The starting design was a nanobody of 113 residues, modelled against a DUF5659 domain-containing protein from an Ignavibacteriota bacterium.

Target sequence: MIQQKQFYENKDFYLSAFLMASGLDLVEHRRQGPISVFRFIKNNELINLVDQYYTDSGWVKPMRYSTYIRTLKSILHNALSESKSENYYVKQNQKGNLSRG

Starting nanobody: DVQLQASGGGSVQAGGSLRLSCVASQNLSLFKVVGWYRQVPGSQRERVALIINGLIDYAGSVEGRFTISRDNAKNSIYLQMNNLKPEDSAVYYCRAARRPVYWGQGTQVTVSS

A model of the two together, with the target as the first chain:
């Protein structure tokens, strides 16, 4: 029996930047009307980070957070120009180098 | 300031069920993270079940046996615990978090074999 992956989806841009800056991979970005939805693999590390974020006990280096905010803005910009119903994906097992710029 | 009052603990035989309740003194709908933690003496509190901004997460050891729910009209969080095992014996704490974090006083659950 193949183990199914569980996913966490959220609409919080700054949470998602925090998760990426903390080393997690954005699995998918898609539009749900005017709102962006961000998908991550759901595991104990993710749940702990989300809890830390909402309890104001999370830690991230400032430039790293700023970098991933810019990365997410670029992803959102590209999705708007390429798709009225298309999704953005990042390969799971490739290096986490999202296109920059 | 928010106060959380936990209740519903007790002693049961293995295989039994209990339902924990946690009542908040203020509007619970304002909290993005609510949940239940448990602690045995000498150990750190461990996560049992969370509702995080609408998504539900369970510790692997309780998945399929425990069910968390919330009733915003009653300012209450519940934990239905079925098929209880001796290793589920602990003090159970409810938690509500926005900024800051609030904890209930705890309710003891004891499961005998």
């Amino acid at each position: 029996m193949i183990q199914q992956k569980q996913f966490y989806e959220n609409k919080d841009f700054y949470l998602s930047a925090f998760l990426m800056a903390s080393g997690l991979d954005l699995v998918e970005h898609r539009r749900q009307g005017p709102i962006s939805v961000f998908r991550f693999i759901k595991n104990n590390e993710l749940i702990n980070l989300v809890d830390q974020y909402y309890t104001d006990s999370g830690w991230v280096k400032p430039m790293r957070y700023s970098t991933y905010i810019r990365t997410l803005k670029s992803i959102l910009h590209n999705a708007l120009s390429e798709s009225k119903s298309e999704n953005y994906y990042v390969k799971q097992n490739q290096k986490g180098n999202l296109s920059r710029g | 300031d928010v106060q959380l009052q936990a209740s519903g603990g007790g002693s049961v035989q293995a295989g039994g069920s209990l339902r924990l309740s946690c009542v908040a003194s203020q509007n619970l709908s304002l909290f993005k993270v609510v949940g239940w933690y448990r602690q045995v003496p000498g150990s750190q509190r461990e996560r049992v079940a969370l509702i995080i901004n609408g998504l539900i997460d369970y510790a692997g050891s309780v998945e399929g046996r425990f069910t968390i729910s919330r009733d915003n009209a009653k300012n209450s969080i519940y934990l239905q615990m079925n098929n209880l095992k001796p290793e589920d014996s602990a003090v159970y704490y409810c938690r509500a978090a926005r900024r800051p974090v609030y904890w209930g006083q705890g309710t003891q659950v004891t499961v005998s074999s």

All structures and binding effects described here were inferred by computation, not observed. Numbering runs sequentially along each chain, without an antibody scheme.

The nanobody lay against a helical stretch of the target and the residues around it. From CDR1, Lys32 and Val33 rested on target Tyr54. Framework Arg47 hydrogen-bonded to target Asn44 and Asn48 and leaned on Ile47. In CDR2, Ile52 met target Val50, Leu55 met Tyr8, and the Ile56 backbone hydrogen-bonded to Lys42. Binder Asp57 formed a salt bridge with that lysine and also touched target Ile47. In CDR3, Arg95 paired with target Asp51, Arg99 lay against Asp56, and Val101 against Thr55.

Each step substituted binder residues in the incumbent, the best design so far, and was compared with it.

## Step 1: Ile52Trp

Binder Ile52, in CDR2, had rested against target Val50. With tryptophan there, the design was expected to be a weaker binder and was dropped. No reliable pose emerged, but the indole ring may have been too bulky to sit against the helix.

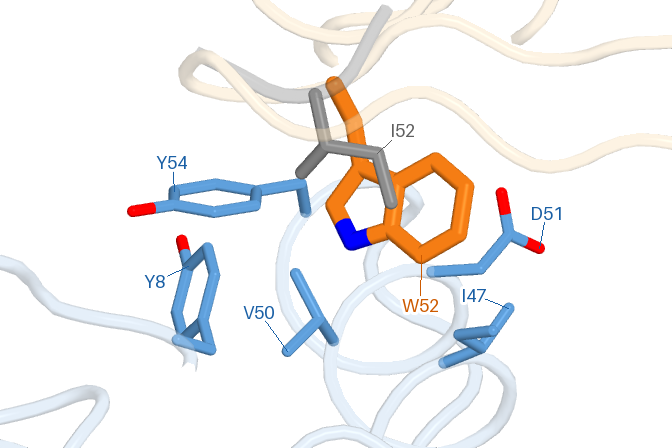
Ile52Trp near target Ile47, Val50 and Tyr54, with the old side chain gray, the new one orange and target residues blue. Only one of the repeated predictions is pictured each time, with dashes for its possible hydrogen bonds; some don't hold up in repeat predictions, and the text doesn't count them.

## Step 2: Leu55Ala

This substitution trimmed the CDR2 leucine that touched target Tyr8. The modelled interface was essentially unchanged, and the incumbent stayed. Alanine still reached Tyr8, suggesting that the outer atoms of leucine had added little.

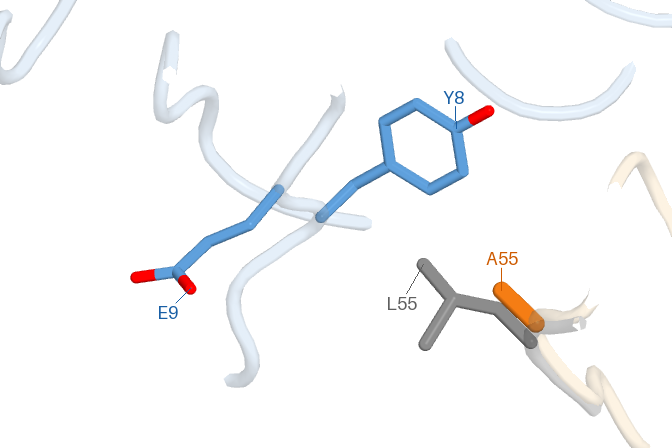
Leu55Ala beside target Tyr8 and Glu9.

## Step 3: Leu50Ile, Asp57Ser and Arg98Lys

Binder Leu50 had grazed target Ile47, Asp57 had engaged Lys42 and Ile47, and Arg98 had brushed Tyr54. The combination brought no clear predicted gain or loss and was not kept.

Binder Ile50 and Ile52 now contacted target Asp51, while Lys98 remained peripheral. Ser57 kept Ile47 but lost the salt bridge. Either that bridge was dispensable or the new packing offset its loss.

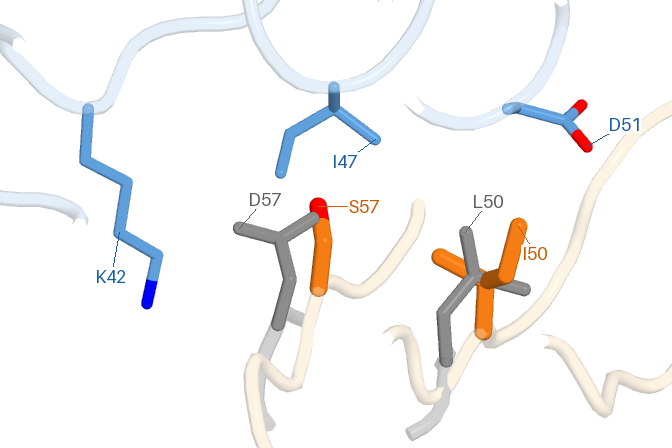
Asp57Ser and Leu50Ile with target Lys42, Ile47 and Asp51.

## Step 4: Val33Ile and Arg95Ile

Binder Val33 had lain against target Tyr54, and Arg95 had formed the salt bridge with Asp51. The modelled interface deteriorated sharply, leaving no dependable pose, and the pair was discarded. Depriving the target carboxylate of its positive partner was a plausible cause, although Arg95Ile was not tested alone.

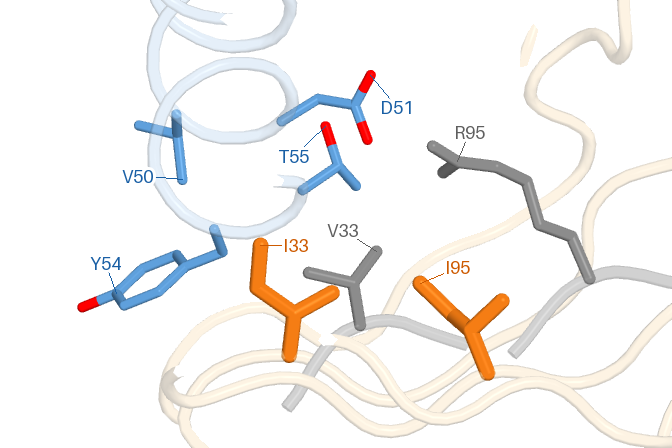
Val33Ile and Arg95Ile near target Val50, Asp51, Tyr54 and Thr55.

## Step 5: Ile56Phe and Val101Ala

Binder Ile56 had bonded to target Lys42 through its backbone, and Val101 had touched Thr55. Predicted binding stayed about level, so the incumbent remained.

Phe56 preserved the hydrogen bond, which needed no particular side chain. Ala101 lost steady contact with the target, hinting that the Thr55 contact was minor.

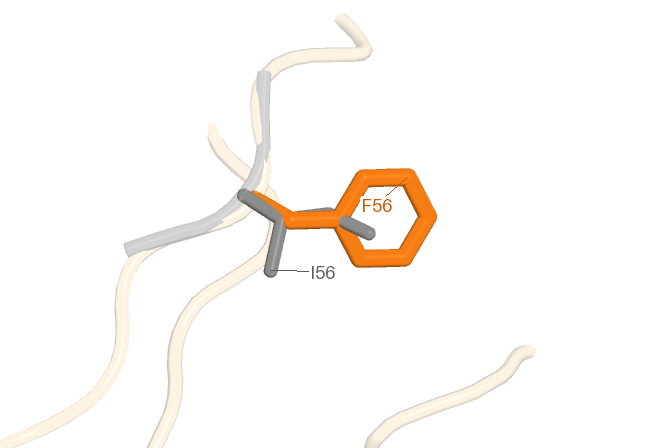
Ile56Phe, with no target residue close enough to be drawn.

## Step 6: Val33Ile, Leu55Trp and Pro100Arg

Binder Val33 and Leu55 had contacted target Tyr54 and Tyr8, respectively, while Pro100 had no regular partner. The modelled interface improved, and all three substitutions entered the incumbent.

Ile33 reached target Asp51 as well as Tyr54. Trp55 spread across Tyr8, Lys42 and Ile47, while binder Asp57 lost its packing against Lys42. Arg100 made no lasting contact. Fuller packing may have helped, but this step could not apportion the credit. It did show that Ile33 could be accommodated, pointing further to Arg95Ile in step 4.

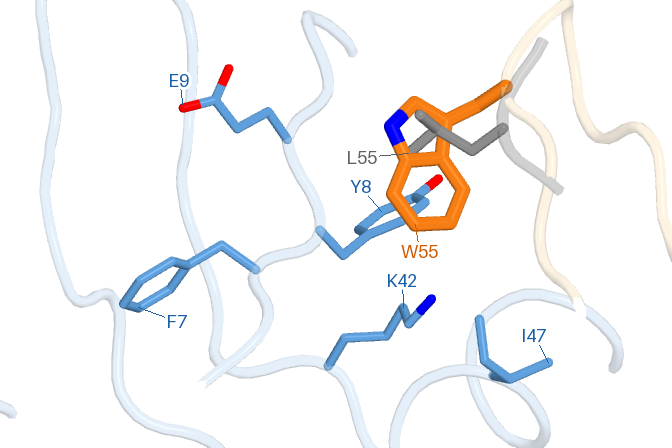
Leu55Trp among target Tyr8, Lys42 and Ile47.

## Step 7: Ile33Asn

A polar amide replaced the binder isoleucine that lay against target Asp51 and Tyr54. The design was expected to bind about as well as before and was not adopted.

Asn33 hydrogen-bonded to the side chain and backbone of Asp51 and touched Thr55. Binder Ile52 gained contact with Asp51, and Asn53 traded a hydrogen bond to Tyr54 for packing, while Lys32 and Val101 lost their contacts with Tyr54 and Thr55. The new polar interactions apparently balanced what was surrendered.

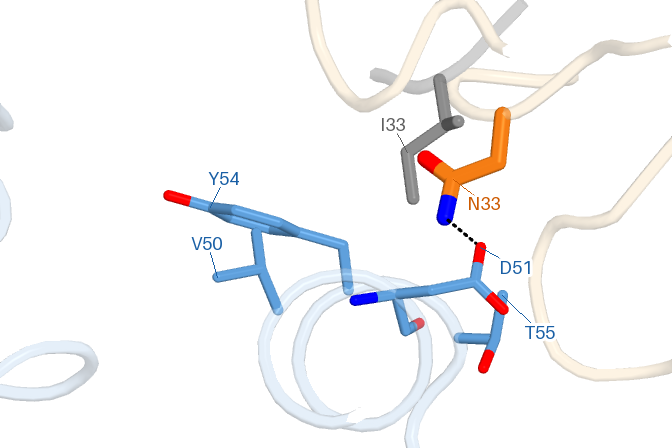
Ile33Asn beside target Asp51, Tyr54 and Thr55.

## Step 8: Trp55Ile

Binder Trp55 had spanned target Tyr8, Lys42 and Ile47. Exchanging it for isoleucine produced a predicted gain, and this design became the incumbent.

Ile55 touched only Tyr8, but the binder's Ile56 backbone regained its hydrogen bond to Lys42, and Arg99 settled against Asp56. The compact side chain may have let the loops seat better. A residue's own contacts were thus a poor guide to its value.

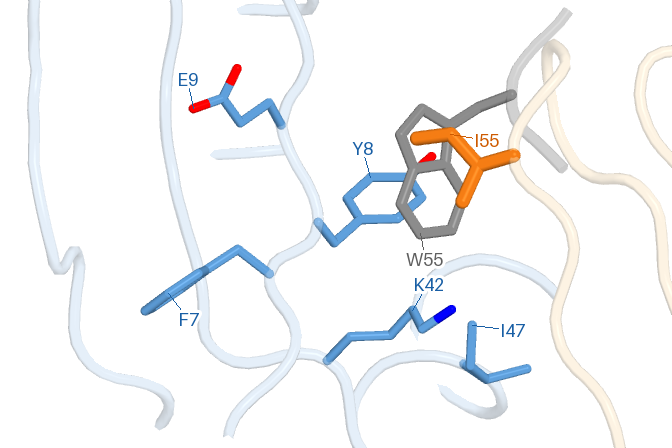
Trp55Ile with target Tyr8, Lys42 and Ile47.

## Step 9: Val101Ser

The CDR3 valine against target Thr55 became a small, polar serine. The modelled interface neither improved nor deteriorated appreciably, and valine was retained.

Ser101 only skimmed Thr55. Binder Ile52 shifted from target Ile47 toward Asp51, and Arg99 lost its packing against Asp56. As in step 5, position 101 seemed to matter little.

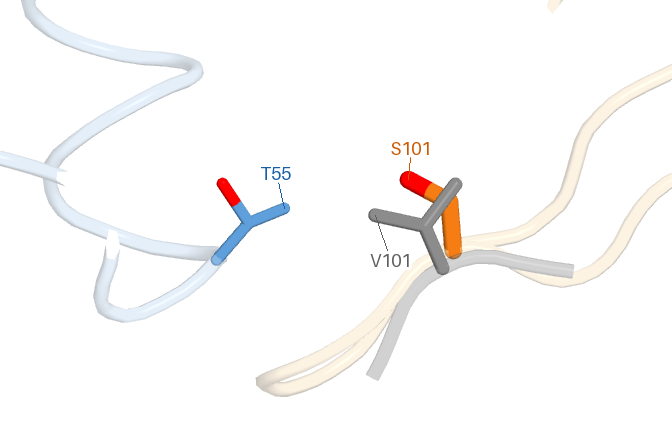
Val101Ser next to target Thr55.

## Step 10: Ile52Thr, Asn53Asp and Arg99Lys

Binder Ile52 had covered target Ile47 and Val50, Asn53 had hydrogen-bonded to Tyr54, and Arg99 had lain against Asp56 in a salt bridge. A large predicted loss followed, and the set was rejected.

Thr52 touched Val50 and Tyr54 but not Ile47, and Asp53 had no stable contact. Lys99 stayed against Asp56 without the salt bridge and made a backbone-to-backbone hydrogen bond with Tyr54. The bridge from binder Asp57 to Lys42 also disappeared. Poorer hydrophobic cover and lost charge pairs could both have contributed.

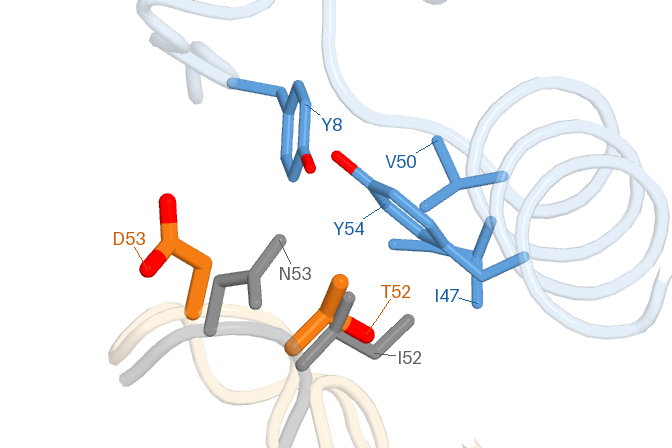
Ile52Thr and Asn53Asp near target Tyr8, Ile47, Val50 and Tyr54.

## Step 11: Ala97Asn and Arg98Lys

Both CDR3 residues had been marginal, with Ala97 grazing target Thr55 and Arg98 grazing Tyr54 and Thr55. This variant was expected to be a much weaker binder and was set aside.

No trustworthy pose was found, and the slight original contacts did not explain the result. Lys98 had been tolerated in step 3, so suspicion fell on Asn97, which may have disturbed the loop.

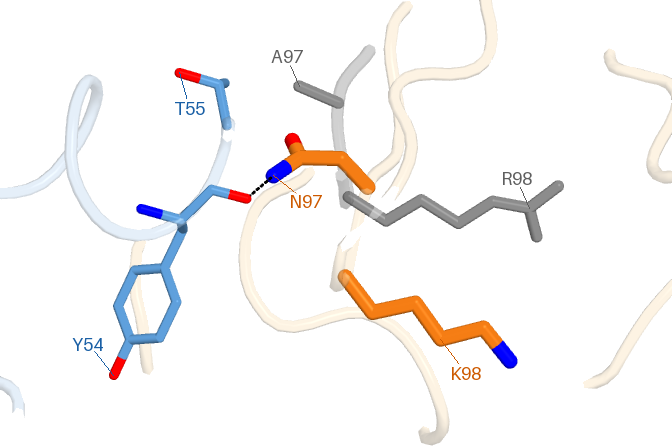
Ala97Asn and Arg98Lys near target Tyr54 and Thr55.

## Step 12: Ile33Leu, Ile52Phe and Arg99Asn

In the incumbent, Ile33 contacted target Asp51, Ile52 contacted Ile47 and Val50, and Arg99 paired with Asp56. The modelled interface deteriorated severely, and nothing was carried forward.

The complex could not be placed with confidence. An aromatic ring at position 52 recalled step 1, although the reshaped side chain at 33 or the lost charge at 99 might also have been responsible.

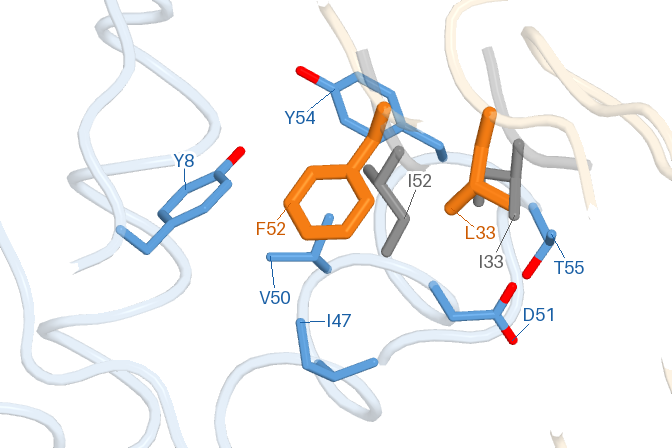
Ile52Phe and Ile33Leu with target Ile47, Val50, Asp51 and Tyr54.

## Step 13: Ile33Tyr and Asp57Trp

Aromatic residues replaced binder Ile33, which had touched target Asp51, and Asp57, which had bridged to Lys42 and touched Ile47. The predicted loss was large, and the incumbent stood.

No convincing pose remained. Since serine at 57 had been tolerated in step 3, crowding by one or both rings seemed likelier than loss of the charge alone.

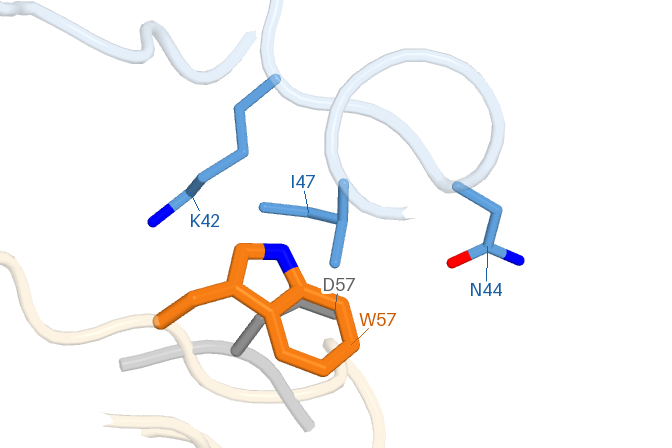
Asp57Trp near target Lys42, Asn44 and Ile47.

## Step 14: Ile33Val

Binder Ile33, lying against target Asp51, reverted to the starting valine. The design was expected to be a weaker binder, so isoleucine stayed.

Val33 made only glancing contact with Asp51 and Tyr54, though binder Asp57 regained packing against Lys42. This single substitution isolated position 33: isoleucine's extra carbon probably supplied useful reach, as asparagine's amide had in step 7.

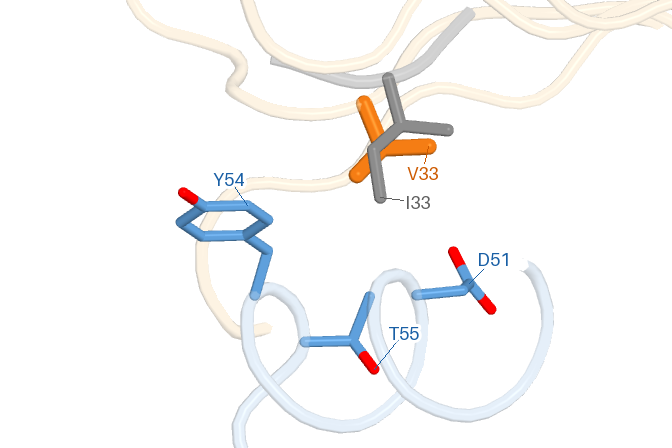
Ile33Val beside target Asp51, Tyr54 and Thr55.

## Step 15: Arg99Leu

Binder Arg99 had offered target Asp56 both packing and a salt bridge. With leucine, the modelled interface deteriorated, and arginine was kept.

Leu99 still touched Asp56 and formed a main-chain hydrogen bond with Tyr54, but could not pair charges. A hydrophobic side chain was probably a poorer neighbour for the carboxylate.

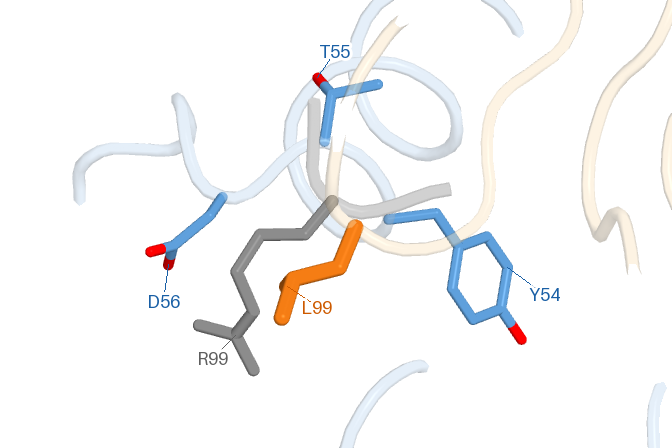
Arg99Leu with target Tyr54, Thr55 and Asp56.

## Step 16: Ile33Ala and Ile55Leu

These binder isoleucines had contacted target Asp51 and Tyr8, respectively. Replacing both caused a large predicted loss, and neither substitution was kept.

Ala33 scarcely reached Asp51, while Leu55 extended over Tyr8, Lys42 and Ile47. Binder Arg47 and Ile52 lost their packing against target Ile47, with Ile52 moving toward Asp51, and Arg99 lost its packing against Asp56. The shortening at 33 echoed step 14, and the spread at 55 resembled that of tryptophan, so both may have contributed.

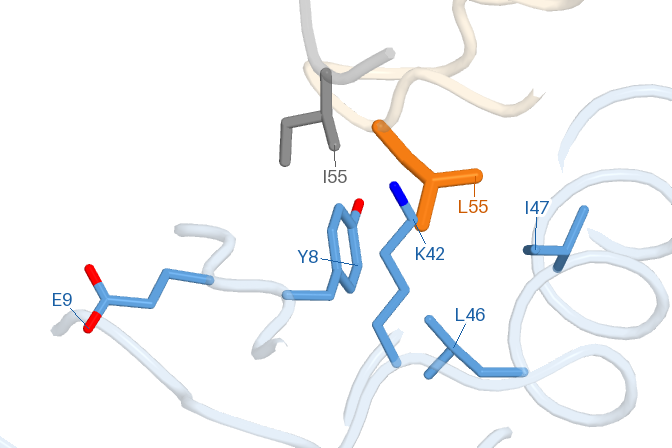
Ile55Leu among target Tyr8, Lys42 and Ile47.

## Step 17: Arg98Asn

Binder Arg98 had only brushed target Tyr54 and Thr55. Asparagine left predicted binding much the same, and the incumbent was unchanged.

Asn98 still grazed Tyr54, and binder Arg99 gained a backbone-to-backbone hydrogen bond with that tyrosine. The positive charge at 98 appeared unnecessary.

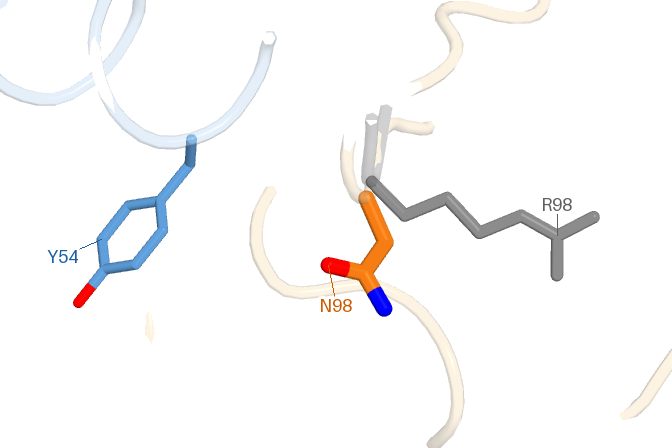
Arg98Asn near target Tyr54.

## Step 18: Asn53Asp and Arg98Phe

Binder Asn53 had hydrogen-bonded to target Tyr54, while Arg98 had lightly touched Tyr54 and Thr55. The modelled interface improved, and the pair entered the incumbent.

Phe98 lay against Tyr54, whereas Asp53 merely grazed it. Binder Arg99 exchanged its packing and salt bridge with Asp56 for a backbone hydrogen bond to Tyr54, so that bridge was evidently not essential. Aromatic packing was a plausible source of the gain, but neither substitution was tested alone.

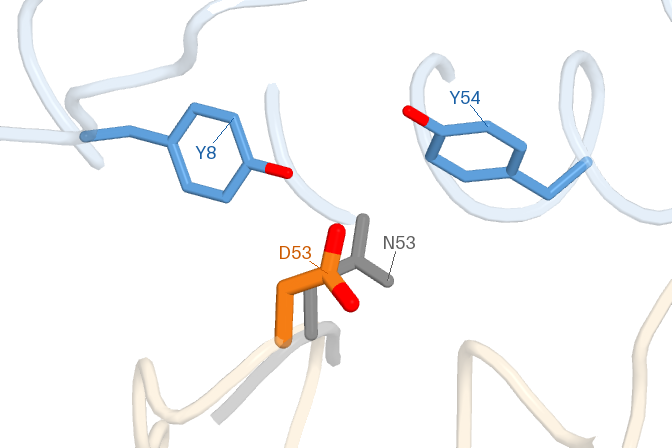
Asn53Asp near target Tyr8 and Tyr54.

## The resulting design

The best design overall came from step 18 and differed from the start by Val33Ile, Asn53Asp, Leu55Ile, Arg98Phe and Pro100Arg. It was expected to be a much stronger binder than the start, although its modelled interface carried only moderate confidence.

Final nanobody: DVQLQASGGGSVQAGGSLRLSCVASQNLSLFKIVGWYRQVPGSQRERVALIIDGIIDYAGSVEGRFTISRDNAKNSIYLQMNNLKPEDSAVYYCRAAFRRVYWGQGTQVTVSS

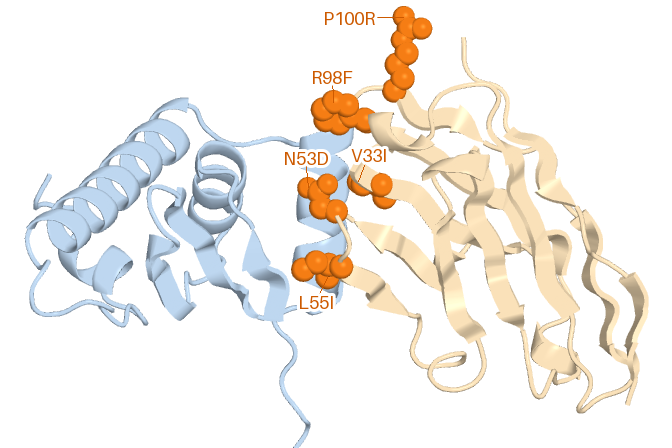
The whole final complex, with the target pale blue, the binder pale orange and side chains that differ from the start as orange spheres.

## What the target wanted

The predictions favored a close fit around target Asp51 and Tyr54. Binder position 33 needed enough reach, with isoleucine or asparagine both serving. Arg95 supplied a positive partner for Asp51, while Lys32 and Phe98 lay against Tyr54, the phenylalanine being supported only in combination with Asp53.

Across target Tyr8, Ile47 and Val50, the predictions favored compact, branched hydrophobic residues, namely isoleucine at binder positions 52 and 55. The polar contacts of binder Arg47 with Asn44 and Asn48, and of the Ile56 backbone and Asp57 with Lys42, persisted in the final model, though Arg47 was never varied and Asp57 may have been replaceable. Arginine was preferred at 99, whereas 101 tolerated smaller residues.

The clearest things to avoid, each tested alone, were tryptophan at 52 or 55, valine at 33 and leucine at 99. Large predicted losses in combinations also argued, less directly, against removing Arg95, enlarging Ala97, placing alanine or leucine at 33, threonine or phenylalanine at 52, or bulky aromatic rings at 33 and 57.